Side-chain replacements in a nanobody modelled against a DUF6922 protein

The target was a DUF6922 domain-containing protein from the Microgenomates group of bacteria, and the sequence used may represent a single domain of it. Its site was a mostly helical surface, where aliphatic and aromatic side chains lay among several amides and a lysine.

Target sequence: MPAQLPAFMQSCLWSYDISKIDPQKDQYLIITQALSFGTQEQINWVVSHYSPDEIQKVVSHPQRGMWQRGALSKWLNNFGIMLDPLEYESAIRDLNPRLKLATAYLQRRGIL

The binder was a nanobody (VHH) that began as: QVQLVETGGGLVQAGGSLRLSCATSGFNSVILSAGWYRQAPGKERELVASINLFGRTKYADSVKGRFTISRDNAKNTISLEMNSLKPDDTAVYYCNIDLLRSDDDDNWGQGTQVTVSS

Backbone model:
């Protein structure tokens, strides 16, 4: 595990200065942001540096309001995980009031 | 549009080897899983081998120990190394992928013919 995140990870961690992020201590944040909003390169980096068990733990216990619905569903299916419906819905980022801003962000990152 | 192009098929004698390759393009997402399937005349398409994002593999019993699936995430290619081929391996071989941010439509290429003669 490197001491700092590579520079290309900054775009999926837009609210943070990645030079201050500890890849070991902050793994829940890093995995969540990359799997939900990351590019192929960012997701591949996460998969190469965290174990399947570490990634599965994050997906199994998603942080409130941190996940894009399509992404969370795909990762849950990939791991064969069934969440309580209330926990699933509470993890989804509400994009309806901010759809225009969220869409523009995802387009800038090449996700849409 | 997701595109899948299978190559590497051909005619080979029993006991021989082939390496199939699947070039994937037309998406901006990660391949969650990939698989090779085959369909012989008069039979249903069957899973031959699959590989997930973490490199864990699954094989049909009929090919275990003879076939090896691999993926190159940098090139978005999936390969199937086939050794100790048998006439029963004769089929059209297809790849397929499951993408993070794509519709779950079945997208299939033309396939590549593998013919194993005795």
């Amino acid at each position: 595990m490197p001491a700092q995140l590579p520079a290309f990870m900054q775009s999926c961690l837009w609210s943070y200065d990645i030079s201050k992020i500890d890849p070991q201590k902050d793994q829940y944040l890093i995995i969540t942001q990359a799997l939900s909003f990351g590019t192929q390169e960012q997701i591949n980096w996460v998969v190469s540096h965290y174990s399947p068990d570490e990634i599965q733990k994050v997906v199994s216990h998603p942080q409130r309001g941190m996940w894009q619905r399509g992404a969370l569903s795909k990762w849950l299916n990939n791991f064969g995980i069934m969440l309580d419906p209330l926990e699933y819905e509470s993890a989804i980022r509400d994009l309806n009031p901010r759809l225009k801003l969220a869409t523009a962000y995802l387009q800038r990152r090449g996700i849409l | 549009q997701v595109q899948l192009v299978e190559t590497g098929g051909g005619l080979v004698q029993a006991g021989g080897s082939l390496r199939l390759s699947c070039a994937t393009s037309g998406f901006n997402s990660v391949i969650l899983s990939a698989g090779w399937y085959r369909q012989a005349p008069g039979k249903e398409r069957e899973l031959v081998a699959s590989i997930n994002l973490f490199g864990r593999t699954k094989y049909a019993d009929s090919v275990k120990g003879r076939f090896t699936i691999s993926r190159d995430n940098a090139k978005n290619t999936i390969s199937l190394e086939m050794n100790s081929l048998k006439p029963d391996d004769t089929a059209v071989y297809y790849c397929n992928i499951d993408l993070l941010r794509s519709d779950d439509d079945d997208n299939w290429g033309q396939g590549t013919q593998v013919t194993v003669s005795s």

Residues are numbered sequentially along each chain, not by an antibody scheme. All structures and outcomes were computed rather than measured, with each replacement judged by how a structure prediction model rated the interface. Every round made one replacement in the parent, the best design up to that point.

In round 1, F54→H in CDR2 gave a much poorer predicted binder. The phenylalanine had rested among the target's V47, P52, I55 and F79, whereas the histidine variant could not be placed with confidence. Histidine keeps a flat ring but is smaller and more polar, and these hydrocarbon side chains probably offered its nitrogens nothing in exchange for lost water.

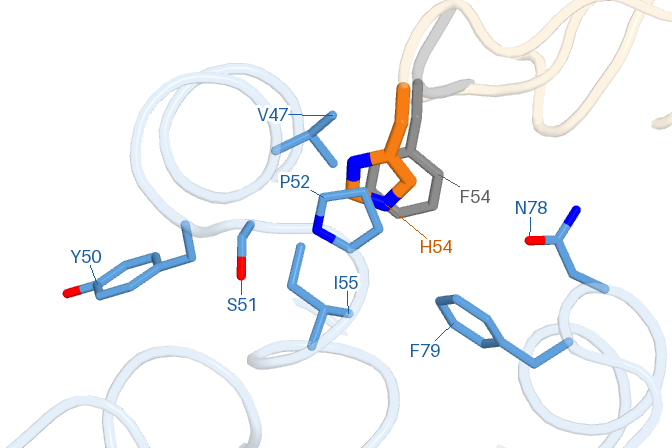
Binder F54→H, with the old side chain in gray, the new one in orange, and target residues including V47, P52, I55 and F79 in blue. Here and below, any dashes link polar atoms that lie close in one sampled model; the text follows the consensus of the predictions, so the two can differ.

Round 2 tried D98→G in CDR3, and predicted affinity was much lower. The aspartate had formed a salt bridge with the target's K74; with glycine, no reliable pose emerged. The replacement both removed a charge and freed the backbone, and either could have contributed.

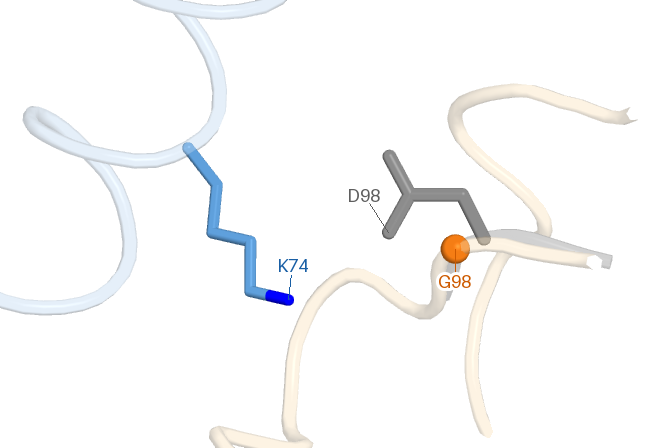
Binder D98→G beside target K74.

L32→R, in CDR1, lowered predicted affinity sharply in round 3. Leucine had lain against the target's K74 and W75, and the variant's position was left uncertain. A leucine suits an indole ring and the hydrocarbon stem of a lysine, while arginine would presumably have brought a bulky positive group close to a like charge.

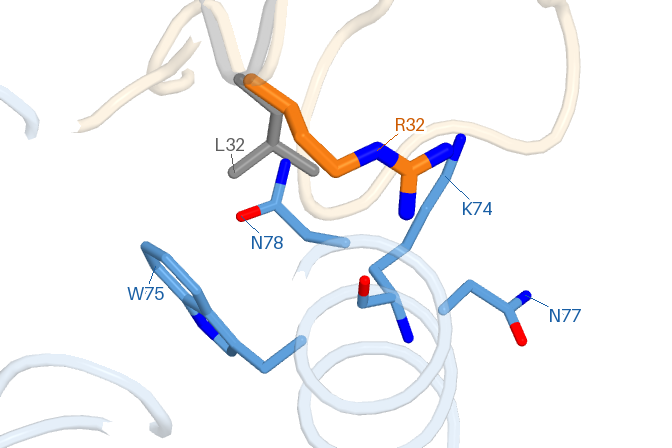
Binder L32→R, laid onto the parent's pose, with target K74, W75, N77 and N78.

With S102→N in round 4, predicted affinity was essentially unchanged, and the parent was retained. This CDR3 serine had only grazed the target's K74, and asparagine found no lasting partner. Exchanging small polar residues at the rim evidently mattered little.

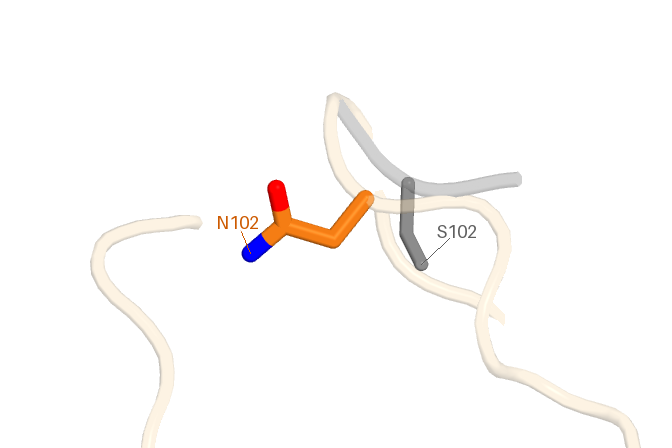
Binder S102→N, with no target residue near enough to be drawn.

Round 5 made F54→V, a poorer predicted binder. The ring's contacts with target V47, P52, I55 and F79 gave way to an uncertain pose. Valine is nonpolar but short, which suggested that the position needed reach and shape as well as hydrophobicity.

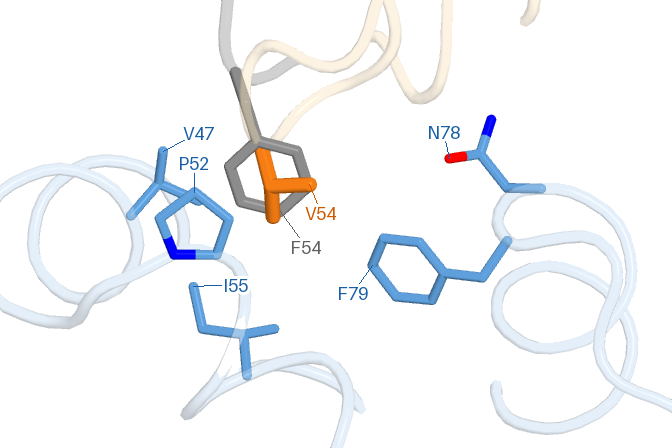
Binder F54→V with target V47, P52, I55, N78 and F79.

F54→Y followed in round 6, and predicted affinity was far lower. Tyrosine adds only a hydroxyl to the ring that had fitted against target V47, P52, I55 and F79, yet the model could no longer settle on a complex. The patch may have had neither room nor a suitable hydrogen-bonding partner for that group.

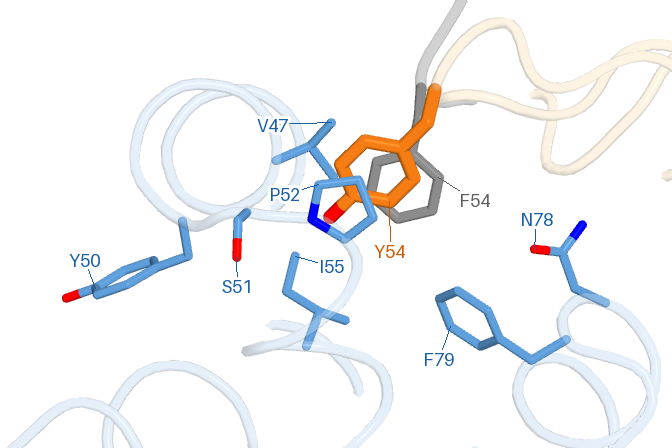
Binder F54→Y among target residues including V47, Y50, P52, I55 and F79.

In round 7, S29→P in CDR1 left predicted affinity about level and was not kept. The serine's backbone had hydrogen-bonded to the target's Q40, which proline merely brushed. Meanwhile the backbone of binder I31 took up a bond to Q40, and binder N73 came against target N44, so the gains may have offset the loss.

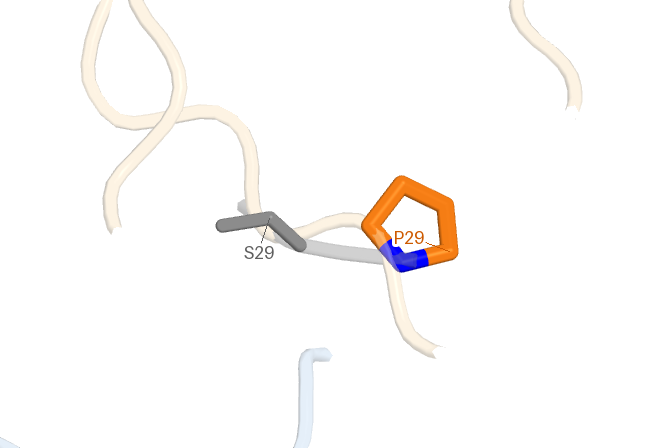
Binder S29→P, with no target residue within drawing distance.

The replacement in round 8, L100→F in CDR3, produced a poorer predicted binder. Leucine had nestled against the target's A71, K74 and W75, but the variant had no dependable placement. Since both residues are hydrophobic, the larger, stiffer ring was probably a mismatch in shape.

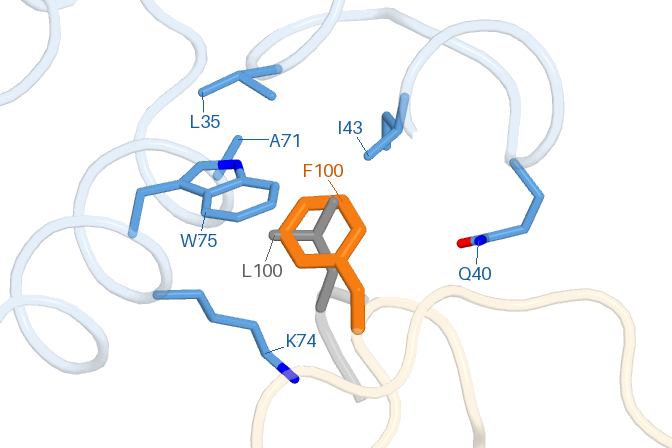
Binder L100→F with target L35, Q40, I43, A71, K74 and W75.

Round 9 introduced S33→D in CDR1, and predicted affinity was higher. Serine had made no consistent contact, whereas aspartate hydrogen-bonded to the target's N78. A carboxylate reaches farther than a serine hydroxyl and is a good acceptor for an amide, which plausibly accounted for the gain. This design became the parent.

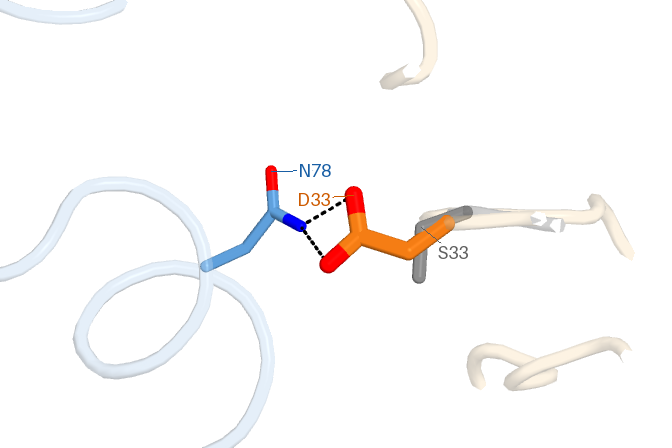
Binder S33→D beside target N78.

R101→Y, in CDR3, lowered predicted affinity in round 10. Arginine had hydrogen-bonded to the backbone of target G38; tyrosine bonded instead to the backbone of target S36 and leaned on A71. The contacts alone did not explain why this was the less favorable arrangement.

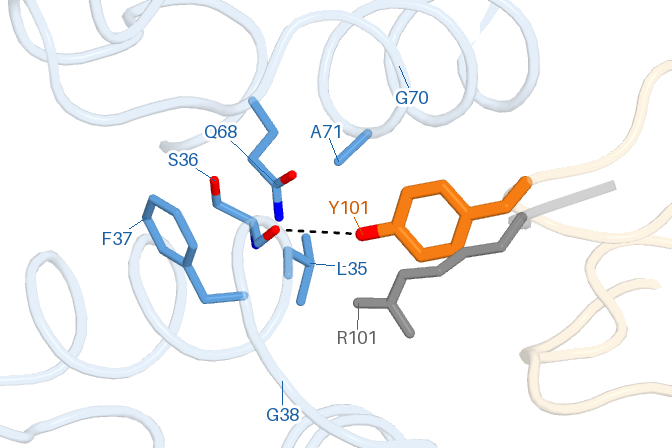
Binder R101→Y near target residues including S36, G38, Q68 and A71.

In round 11, L32→M made a poorer predicted binder. Methionine touched the same target residues as leucine had in this parent, K74, W75 and N78. Elsewhere, binder S29 and R101 gained hydrogen bonds to target Q40 and S36 respectively, but binder D33 lost its bond to N78. The flexible, unbranched chain may have supported its neighbor less well than leucine did.

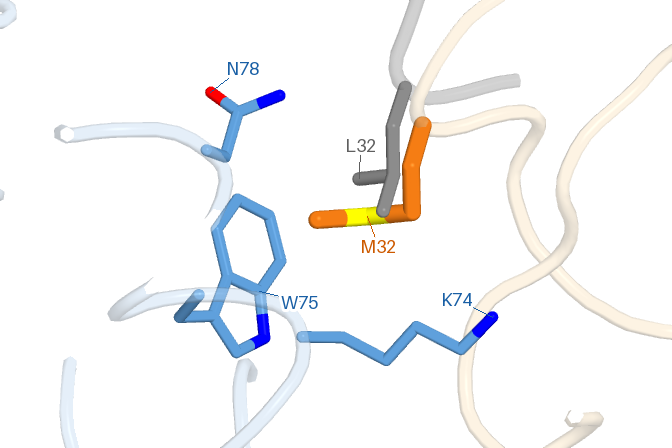
Binder L32→M with target K74, W75 and N78.

Round 12 brought V30→F in CDR1 and a better predicted binder. Valine had reached only the target's I43, while phenylalanine spanned I43, N44 and W75. The backbone of binder S29 also gained a hydrogen bond to target Q40, and binder L53 shifted from target V47 to F79. The broad ring probably covered surface that valine had left unused, and it was carried forward with D33.

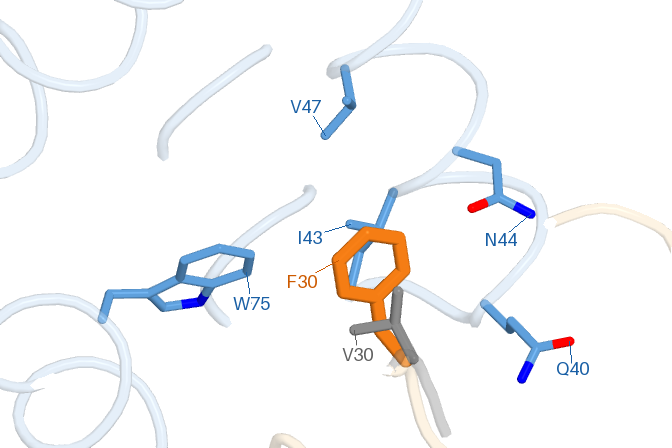
Binder V30→F with target Q40, I43, N44, V47 and W75.

After D33→T in round 13, predicted affinity was much lower. Threonine still hydrogen-bonded to the target's N78, but binder S29 lost its bond to target Q40 and binder L53 parted from target F79. A bond to N78 was therefore not sufficient. Aspartate's charge or geometry may have mattered, or the branched threonine may have disturbed the seating of the loops.

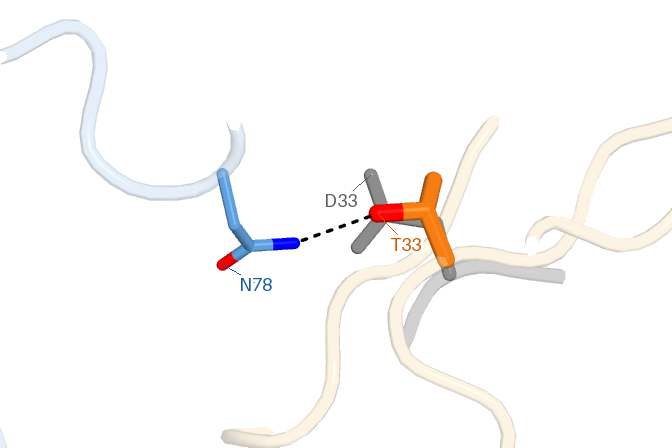
Binder D33→T beside target N78.

F30→L, in round 14, yielded a far poorer predicted binder. Where the ring had bridged target I43, N44 and W75, leucine left the complex poorly defined. Hydrophobicity alone apparently could not substitute for a wide, flat aromatic face.

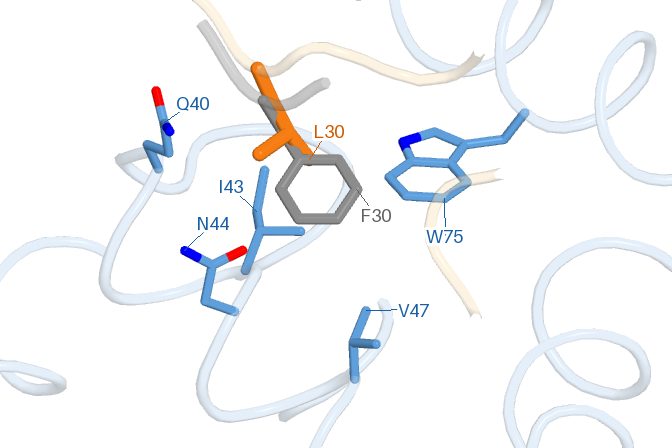
Binder F30→L with target Q40, I43, N44, V47 and W75.

Round 15 tested F54→M, and predicted affinity fell steeply. The packing against target V47, P52, I55 and F79 was replaced by no trustworthy pose. Methionine is long and nonpolar, so this result, together with those for histidine, valine and tyrosine, pointed to a preference for a rigid ring free of polar atoms.

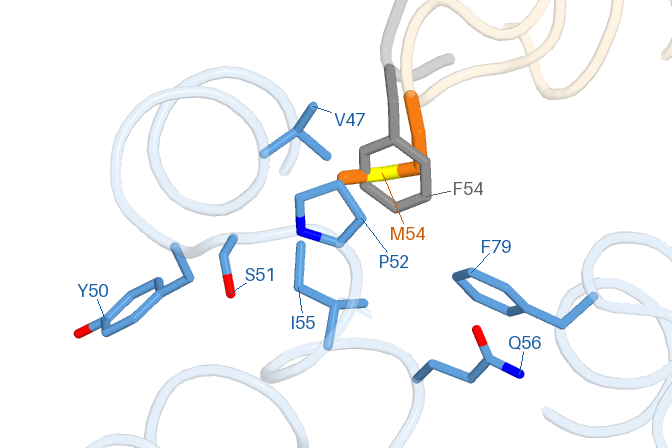
Binder F54→M among target residues including V47, P52, I55, Q56 and F79.

In round 16, L53→V in CDR2 raised predicted affinity. Leucine had pressed against the target's W75 and F79, whereas valine only skimmed V47, W75, N78 and F79. Lighter contact did not itself explain the gain, although a shorter side chain might have let the rings of binder F30 and F54 settle more easily. V53 joined F30 and D33 in the parent.

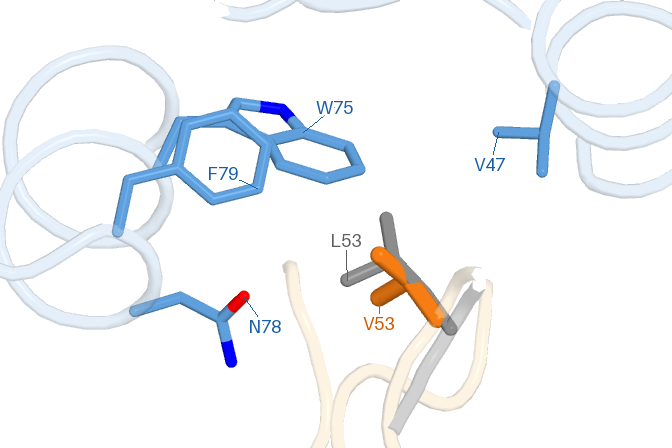
Binder L53→V with target V47, W75, N78 and F79.

R101→T made no appreciable difference to predicted affinity in round 17, and arginine stayed. In this parent it had hydrogen-bonded to the target's Q68 and to the backbone of G38, while threonine held no steady contact. Those bonds seemed to be worth little overall, so the earlier cost of tyrosine more likely came from accommodating its ring than from losing arginine.

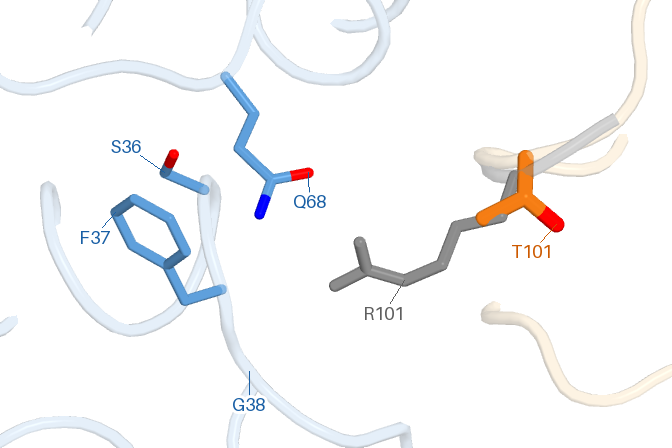
Binder R101→T with target S36, F37, G38 and Q68.

Round 18, with R56→N in CDR2, gave a comparable predicted binder, which was not adopted. Arginine had made only glancing contact with the target's P52, and asparagine made none consistently, although binder N73 gained packing against target N44. The side chain at position 56 appeared to be peripheral.

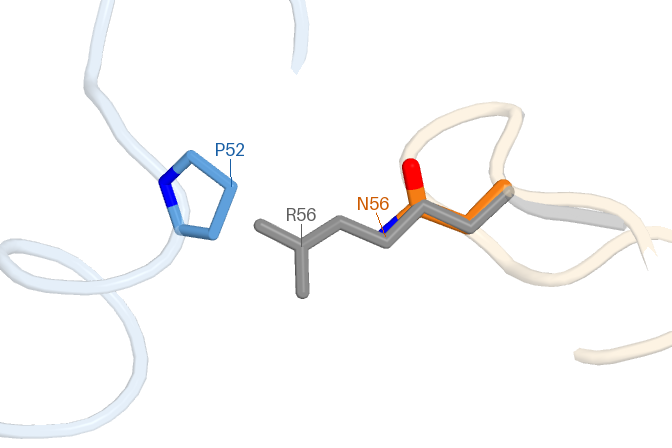
Binder R56→N beside target P52.

With F30→P in round 19, predicted affinity was lower. Proline met the target's T39, Q40 and I43, giving up the ring's contacts with N44 and W75. Binder I31 and N73 gained contacts with target Q40 as binder N76 lost its hydrogen bond there, and binder R101 bonded to the backbone of target F37. This rearrangement may have made proline less costly than leucine without making up for the ring.

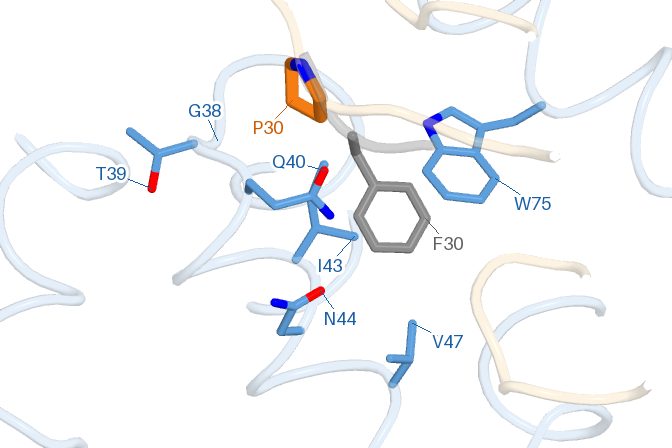
Binder F30→P near target residues including T39, Q40, I43, N44 and W75.

The best design overall was that of round 16, carrying V30→F, S33→D and L53→V. It was a far better predicted binder than the starting nanobody, although its interface was modelled with only moderate confidence.

Final sequence: QVQLVETGGGLVQAGGSLRLSCATSGFNSFILDAGWYRQAPGKERELVASINVFGRTKYADSVKGRFTISRDNAKNTISLEMNSLKPDDTAVYYCNIDLLRSDDDDNWGQGTQVTVSS

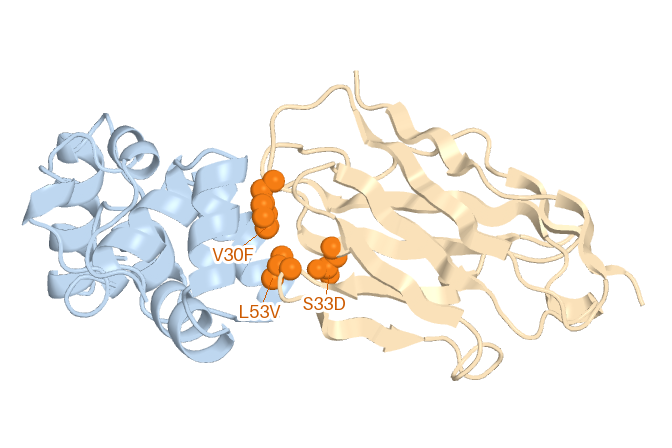
The whole final complex, with the target in pale blue, the binder in pale orange, and side chains that differ from the start as orange spheres.

For this target, the predictions favored a binder built around two phenylalanines, F54 against the target's V47, P52, I55 and F79, and F30 across its I43, N44 and W75. They preferred leucines at binder positions 32 and 100, against target K74 and W75, and the smaller valine at 53. Among polar residues they favored aspartates at binder positions 98 and 33, paired with target K74 and N78 respectively. Binder positions 29, 56, 101 and 102 each tolerated a replacement and appeared less critical.

The predictions argued against polar rings or aliphatic chains at binder position 54, aliphatic residues at 30, arginine or methionine at 32, and giving up either aspartate. Nor did they favor rings everywhere, since phenylalanine at 100 and tyrosine at 101 both lowered predicted affinity.